A surface of nonpolar side chains and exposed backbone poses a double problem: a binder must fit against the former while supplying hydrogen bond partners for the latter. The site considered here, on an immunity protein 35 domain-containing protein from Mycobacteriales, was such a surface, and the binder was a nanobody. All structures and outcomes below were computed, and none rests on a measured affinity.

Target sequence: MNEMDPNTARMRAVEAIDKLAEAERLGELMIVDSAIVETKEAWYFPYDAVAFVVHGDITAALAGNVPVRVPRDGSALTYEAPAQW

Starting nanobody: QVQLQESGGGLVQAGGSLRLSCAASGHTSSINAVGWFRQAPGKEREFVGAILWILDLTSYADSVKDRFTISRDNAKNTVYLEMNNLKPEDTAVYYCAASVDGPYPISSPRGYDYWGQGTQVTVSS

Modelled complex:
Amino acid sequence: MNEMDPNTARMRAVEAIDKLAEAERLGELMIVDSAIVETKEAWYFPYDAVAFVVHGDITAALAGNVPVRVPRDGSALTYEAPAQW
Amino acid sequence: QVQLQESGGGLVQAGGSLRLSCAASGHTSSINAVGWFRQAPGKEREFVGAILWILDLTSYADSVKDRFTISRDNAKNTVYLEMNNLKPEDTAVYYCAASVDGPYPISSPRGYDYWGQGTQVTVSS
Repeated sequence: MNEMDPNTARMRAVEAIDKLAEAERLGELMIVDSAIVETKEAWYFPYDAVAFVVHGDITAALAGNVPVRVPRDGSALTYEAPAQW
Repeated sequence: QVQLQESGGGLVQAGGSLRLSCAASGHTSSINAVGWFRQAPGKEREFVGAILWILDLTSYADSVKDRFTISRDNAKNTVYLEMNNLKPEDTAVYYCAASVDGPYPISSPRGYDYWGQGTQVTVSS
């Protein structure tokens, strides 16, 4: 059974949101580390705009920003909220 | 499909309070955020505030910060806008809107896929 290490999982999530930010012209995004959720199957990496998280511009906060789900088995990541959230 | 229905609007004197409700029905599990917007006659629709599901965070326009509070009751699929210390300039039709797709900045109406029909709030001096 292969399991991805947590730092690799986070790096993949960062790469995904960087690509999302460029594609959708959202400005700089970052992982909200304090809100990461871990299950037996996956990590869930919430993200939001740096302008909001770092600089306090609450009007820059995103809607529809479901977390990056990174499966522990190394399969493809998705944008998905944890169950019952 | 998500349906939204605002209620609780009315006439109130300056300095007064009102609580608006936004009842959601249909495919409500898909909602990522609910925003409140308002539109006075002859003006463009203005962001009031929003509540985000994932972070359980609220955000407000500067003009209403510290006077308005957004909360939700998941059991009732309802979001509330509690408005305190109302001013005549708060007079408008208030709309709730739900985001099911994204990401978009919460202050942008374009980020909201479903809209209620609005409820009138009138603040007399």

Numbering runs sequentially along each chain and follows no antibody scheme. In the starting model, the nanobody's CDR3 lay along target residues T59 to N65, where a short helix gives way to a loop. CDR1 touched target G64, and CDR2 reached target F52, I58, V66 and P67. Each variant was made from, and compared with, the best design so far.

## Variant 1: I106L

I106L, in CDR3, came out behind in the prediction. The isoleucine had packed against target A61, L62 and A63 and shared a backbone hydrogen bond with A61, whereas the leucine variant could not be placed reliably. The two side chains are isomers, so branching next to the backbone, which favors an extended chain, may have mattered.

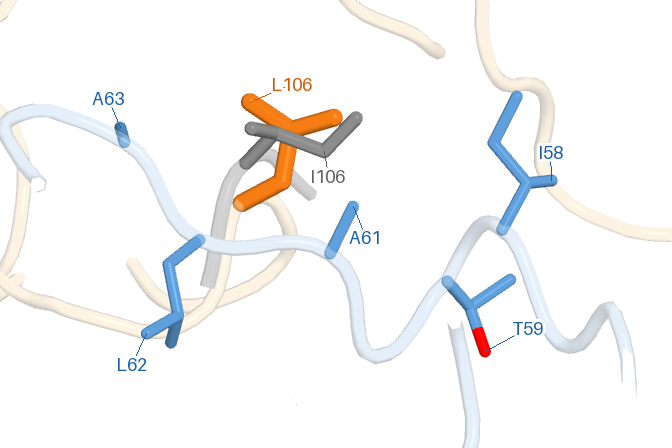
I106L near target T59, A61, L62 and A63, with the old side chain gray, the new one orange and the target's residues blue. These views use one predicted model apiece and draw its polar contacts as dashes; the description keeps to bonds found in a majority of the models.

## Variant 2: S107W

By the model, S107W made the nanobody less likely to bind. This CDR3 serine had hydrogen bonded to the backbone of target T59, and with tryptophan the binding geometry became uncertain. A bulky indole probably could not replace a small hydroxyl so close to the target's main chain.

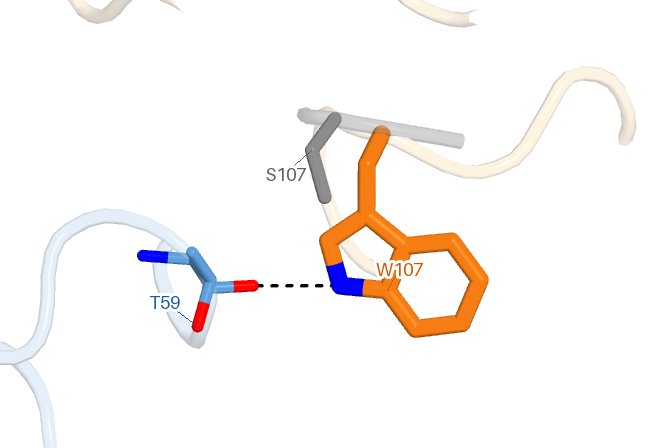
S107W beside target T59.

## Variant 3: I106V

I106V came out ahead in the prediction. Valine kept the backbone bond to target A61 and packed on T59 and A61, no longer on L62 and A63, while binder I54 gained contact with target N65. Trimming the side chain without losing its branch may have let the loop sit more comfortably. The substitution was carried forward.

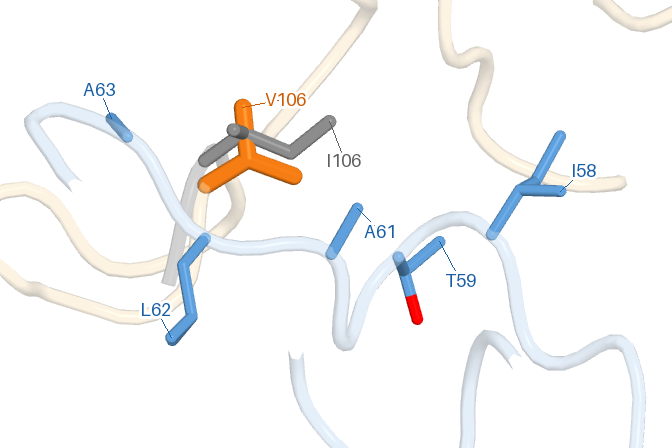
I106V among target T59, A61, L62 and A63.

## Variant 4: I54V

Shortening a CDR2 isoleucine, I54V, left the design behind in the prediction. I54 had packed against target G64, N65, V66 and W85, but valine touched only W85. The shorter side chain apparently gave up contact without a compensating gain.

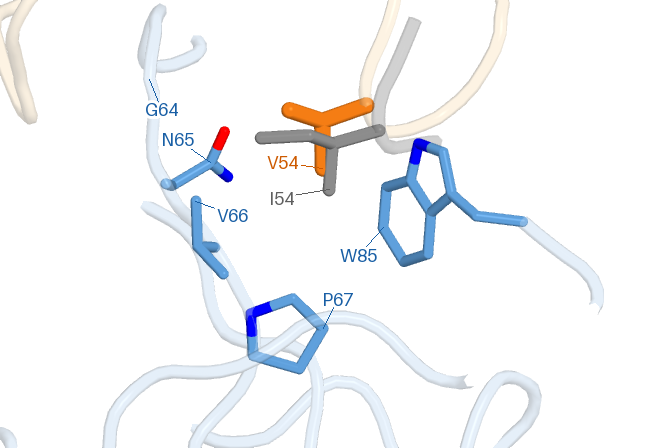
I54V near target G64, N65, V66 and W85.

## Variant 5: P103L

The P103L variant was far less likely to bind, by the model. The CDR3 proline had nestled among target L20, L26, L62 and N65, and leucine yielded no dependable complex. Being nonpolar was evidently not enough: proline's compact ring may both fit this patch and hold the loop in shape.

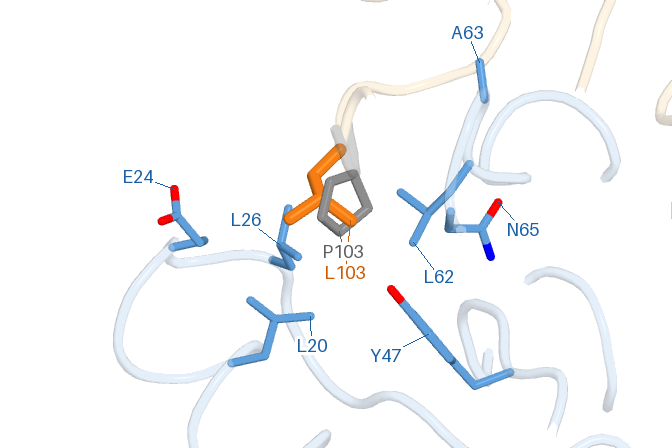
P103L among target L20, L26, L62 and N65.

## Variant 6: P103F and Y104W

Together, P103F and Y104W fell far behind in the prediction. Before the change, P103 had filled the leucine-rich patch and binder Y104 had bonded backbone to backbone with target A63. Afterward, the model settled on no clear arrangement. Losing proline could have sufficed, so the tryptophan's effect remained unknown.

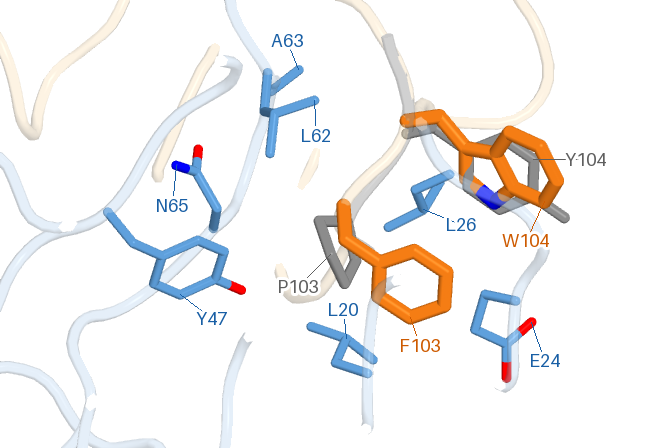
P103F and Y104W near target L20, L26, L62 and A63.

## Variant 7: I54Y and P103H

Pairing I54Y with P103H made binding much less likely in the model. Neither the isoleucine's packing around target N65 and W85 nor the proline's against the target leucines had a trustworthy counterpart in the variant. Histidine is larger and more polar than proline and probably suited that patch poorly, though tyrosine may have contributed.

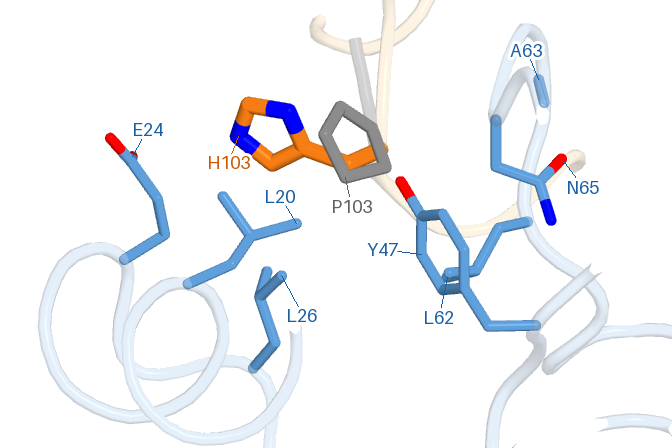
P103H near target L20, L26, L62 and N65.

## Variant 8: S59Y and P103E

The prediction put S59Y with P103E far behind. Binder S59, in CDR2, had packed on target I58 and hydrogen bonded to its backbone, and the variant could not be positioned with confidence. Burying glutamate among the leucines that had surrounded P103 would be costly, but the two substitutions could not be judged separately.

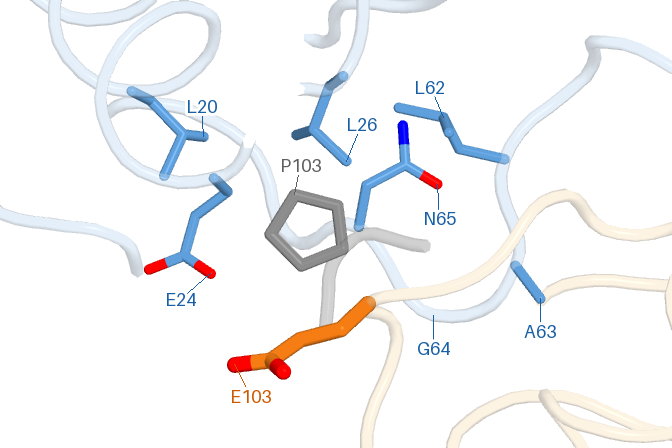
P103E near target L20, L26, L62 and N65.

## Variant 9: I54R

I54R came out far ahead in the prediction and was retained. Like valine, arginine packed only on target W85, giving up G64, N65 and V66. Elsewhere, binder S59 and S107 formed new hydrogen bonds to the backbone of target T59, and binder L57 met target I58, although binder N32 lost its bond to target G64.

Arginine's long, flat-ended side chain can lie favorably against an indole ring. Since valine also touched W85, however, the gain may have owed more to the resettling of the surrounding interface.

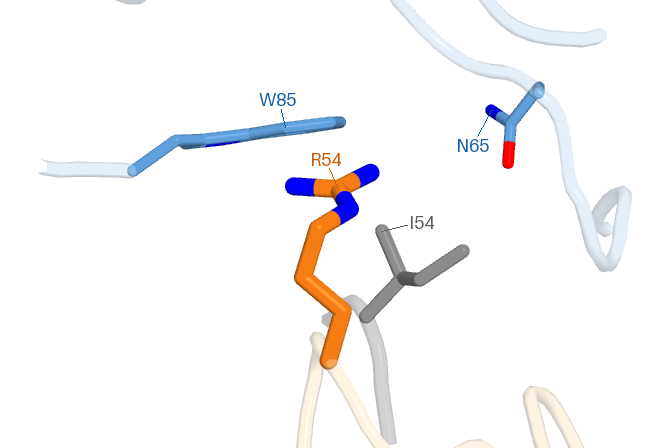
I54R near target N65 and W85, with the old binder laid onto the new pose.

## Variant 10: Y104V and V106I

With Y104V and V106I, the nanobody was far less likely to bind, by the model. Both positions kept their backbone bonds, to target A63 and A61 respectively, and isoleucine added packing on those alanines. Binder S107, however, lost its backbone-to-backbone bond with target T59. The larger residue at 106 may have displaced the loop, consistent with variant 3, but removing tyrosine could also have counted.

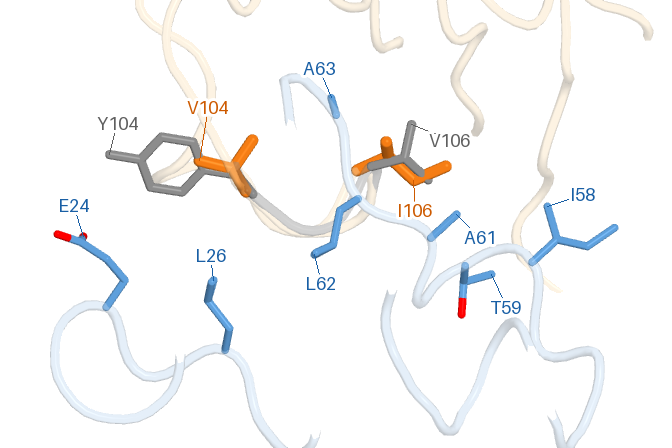
V106I and Y104V near target T59, A61, L62 and A63.

## Variant 11: S99L and P109V

Two CDR3 substitutions, S99L and P109V, moved the design ahead in the prediction, and both were kept. Leucine packed against target A63, which serine had only grazed, while neither residue at 109 held a steady contact. Binder R110 gained a hydrogen bond to the backbone of target R25, and binder L52 and L57 lost their packing on target A63 and I58, respectively. Covering the alanine's methyl group plausibly helped, though a change in loop shape from P109V was also possible.

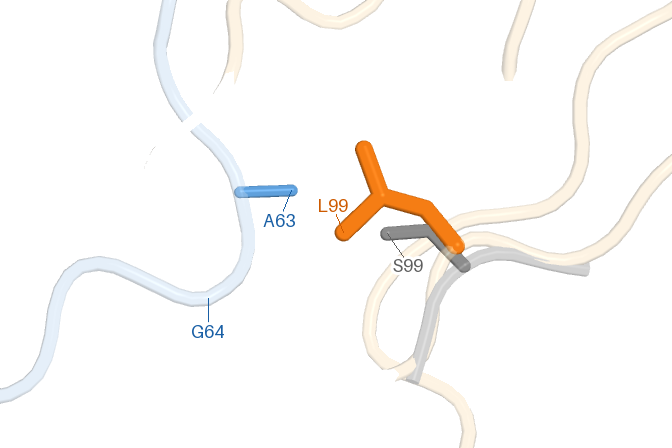
S99L beside target A63 and G64.

## Variant 12: R54N and L99K

Combining R54N and L99K lowered the modelled likelihood of binding. Asparagine lost arginine's contact with target W85, while lysine still packed on target A63. Binder F47, in the framework, parted from target T59, and binder R110 traded its bond to target R25 for a salt bridge with E24. Either the shorter reach at 54 or a charge beside the alanine could have been responsible.

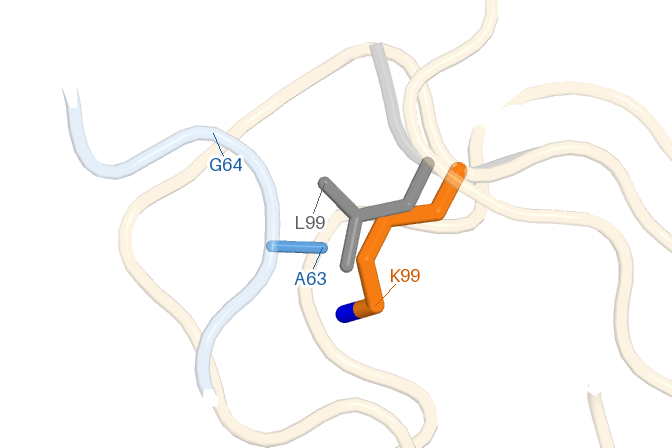
L99K beside target A63 and G64.

## Variant 13: L52Y

L52Y, in CDR2, finished behind in the prediction. Leucine had only brushed target A61 and L62, whereas tyrosine hydrogen bonded to the L62 backbone and packed on L62 and A63. Yet binder R54 lost target W85, and binder L55 and L57 lost target F52. The larger ring seemed to make its own contacts at the expense of its neighbors'.

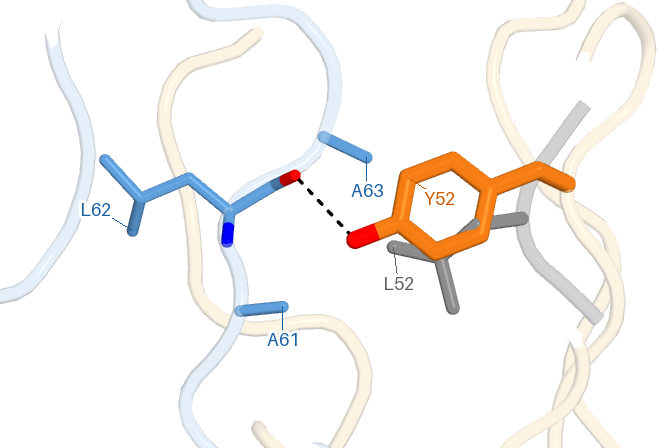
L52Y near target A61, L62 and A63.

## Variant 14: S59H and Y104V

The variant carrying S59H and Y104V was less likely to bind, by the model. Histidine packed on target F52, I58 and A61 but lacked serine's bond to the target T59 backbone, while V104 preserved the backbone bond to target A63. Binder V106 gained packing on target A61, but binder N32, F47 and L55 lost theirs on target A63, T59 and F52, respectively. Crowding at 59 was one possible cause, and the missing tyrosine another.

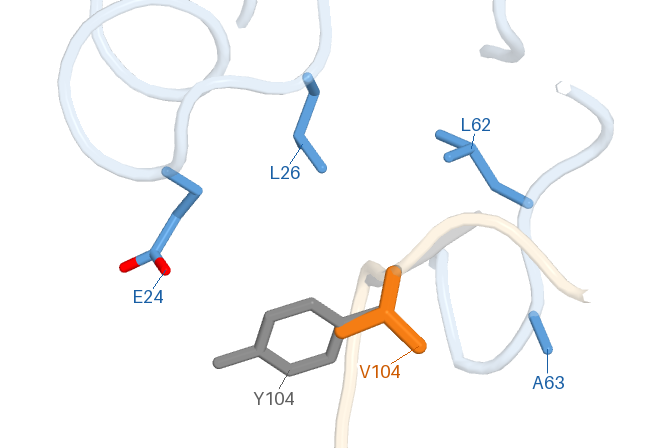
Y104V near target E24, L26, L62 and A63.

## Variant 15: R110D

R110D, in CDR3, came out about level in the prediction and was not adopted. Arginine had hydrogen bonded to the backbone of target E24 and R25, and aspartate made no lasting contact. Those bonds probably added little, as often happens where water competes for the same groups.

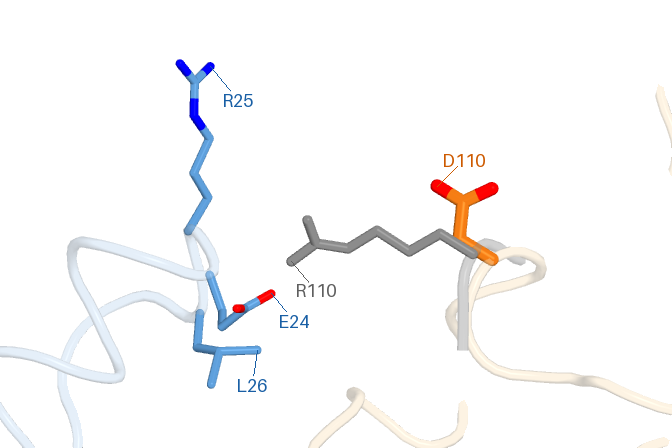
R110D near target E24, R25 and L26.

## Variant 16: R110Y

R110Y left the modelled likelihood of binding essentially unchanged, and arginine stayed. Tyrosine likewise gave up the bonds to target E24 and R25 without finding a steady partner. Similar results for basic, acidic and aromatic residues suggested a tolerant position.

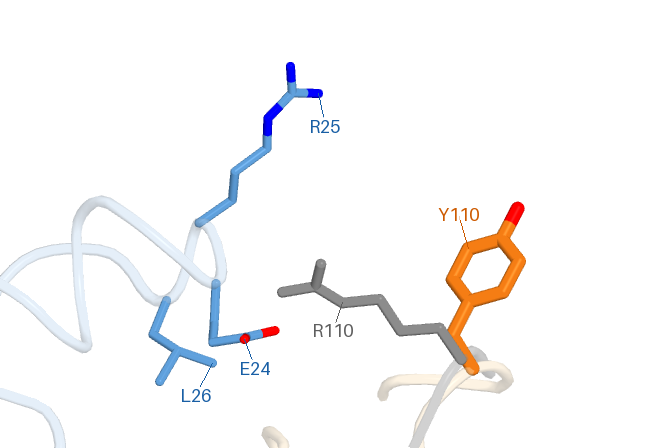
R110Y near target E24, R25 and L26.

## Variant 17: S59W and S107T

S59W with S107T came out far behind in the prediction. Tryptophan packed on target I58 and A61 and bonded to the backbone of I58 instead of T59. Threonine kept serine's packing and side-chain bond to target T59 but lost the backbone-to-backbone bond. Binder V106 gained target A63, while binder N32, F47 and L55 lost the same contacts as in variant 14. That recurrence suggested that bulk at 59 shifted the nanobody, though neither variant isolated it.

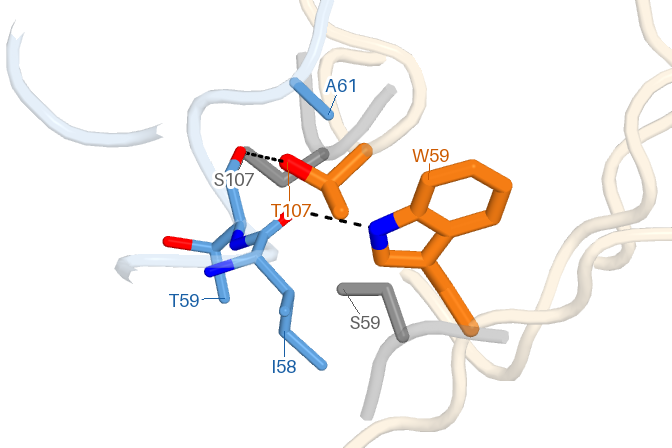
S59W and S107T near target I58, T59 and A61.

## What the target asks of a binder

The best design overall was variant 11, carrying I54R, S99L, I106V and P109V. It came out far ahead of the starting nanobody in the prediction, with a confidently modelled interface.

Final nanobody: QVQLQESGGGLVQAGGSLRLSCAASGHTSSINAVGWFRQAPGKEREFVGAILWRLDLTSYADSVKDRFTISRDNAKNTVYLEMNNLKPEDTAVYYCAALVDGPYPVSSVRGYDYWGQGTQVTVSS

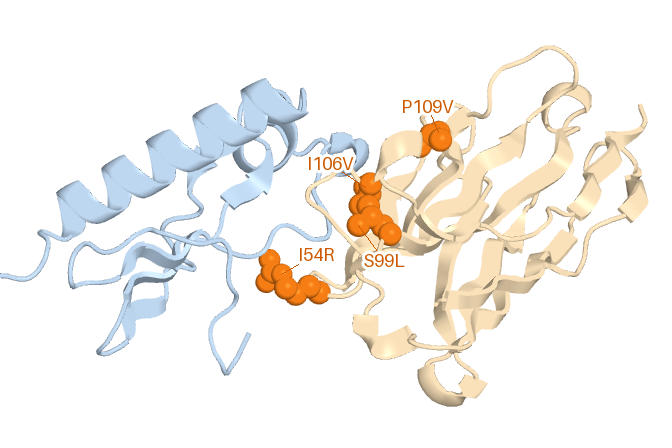
The whole final complex, with the target pale blue, the binder pale orange and the side chains that differ from the start as orange spheres.

The predictions favored a CDR3 that paired its backbone with the target's, through binder Y104, V106 and S107 against target A63, A61 and T59. They favored proline at binder position 103, against target L20, L26, Y47 and N65, along with compact, branched valine at 106 and small, hydrogen-bonding serines at 59 and 107. Around this core, arginine at 54 was preferred beside target W85, and binder L55 and L57 covered target F52. Leucine at 99 against target A63 was favored only as part of a pair with V109, while position 110 accepted varied chemistry.

The changes to avoid, by the model, were replacing P103, enlarging 106, and putting bulky rings at 52, 107 and probably 59. Every variant that replaced Y104 also fell behind, though always alongside another substitution. New contacts at one position were poor evidence of progress when they came at the cost of the backbone pairing or the neighboring packing.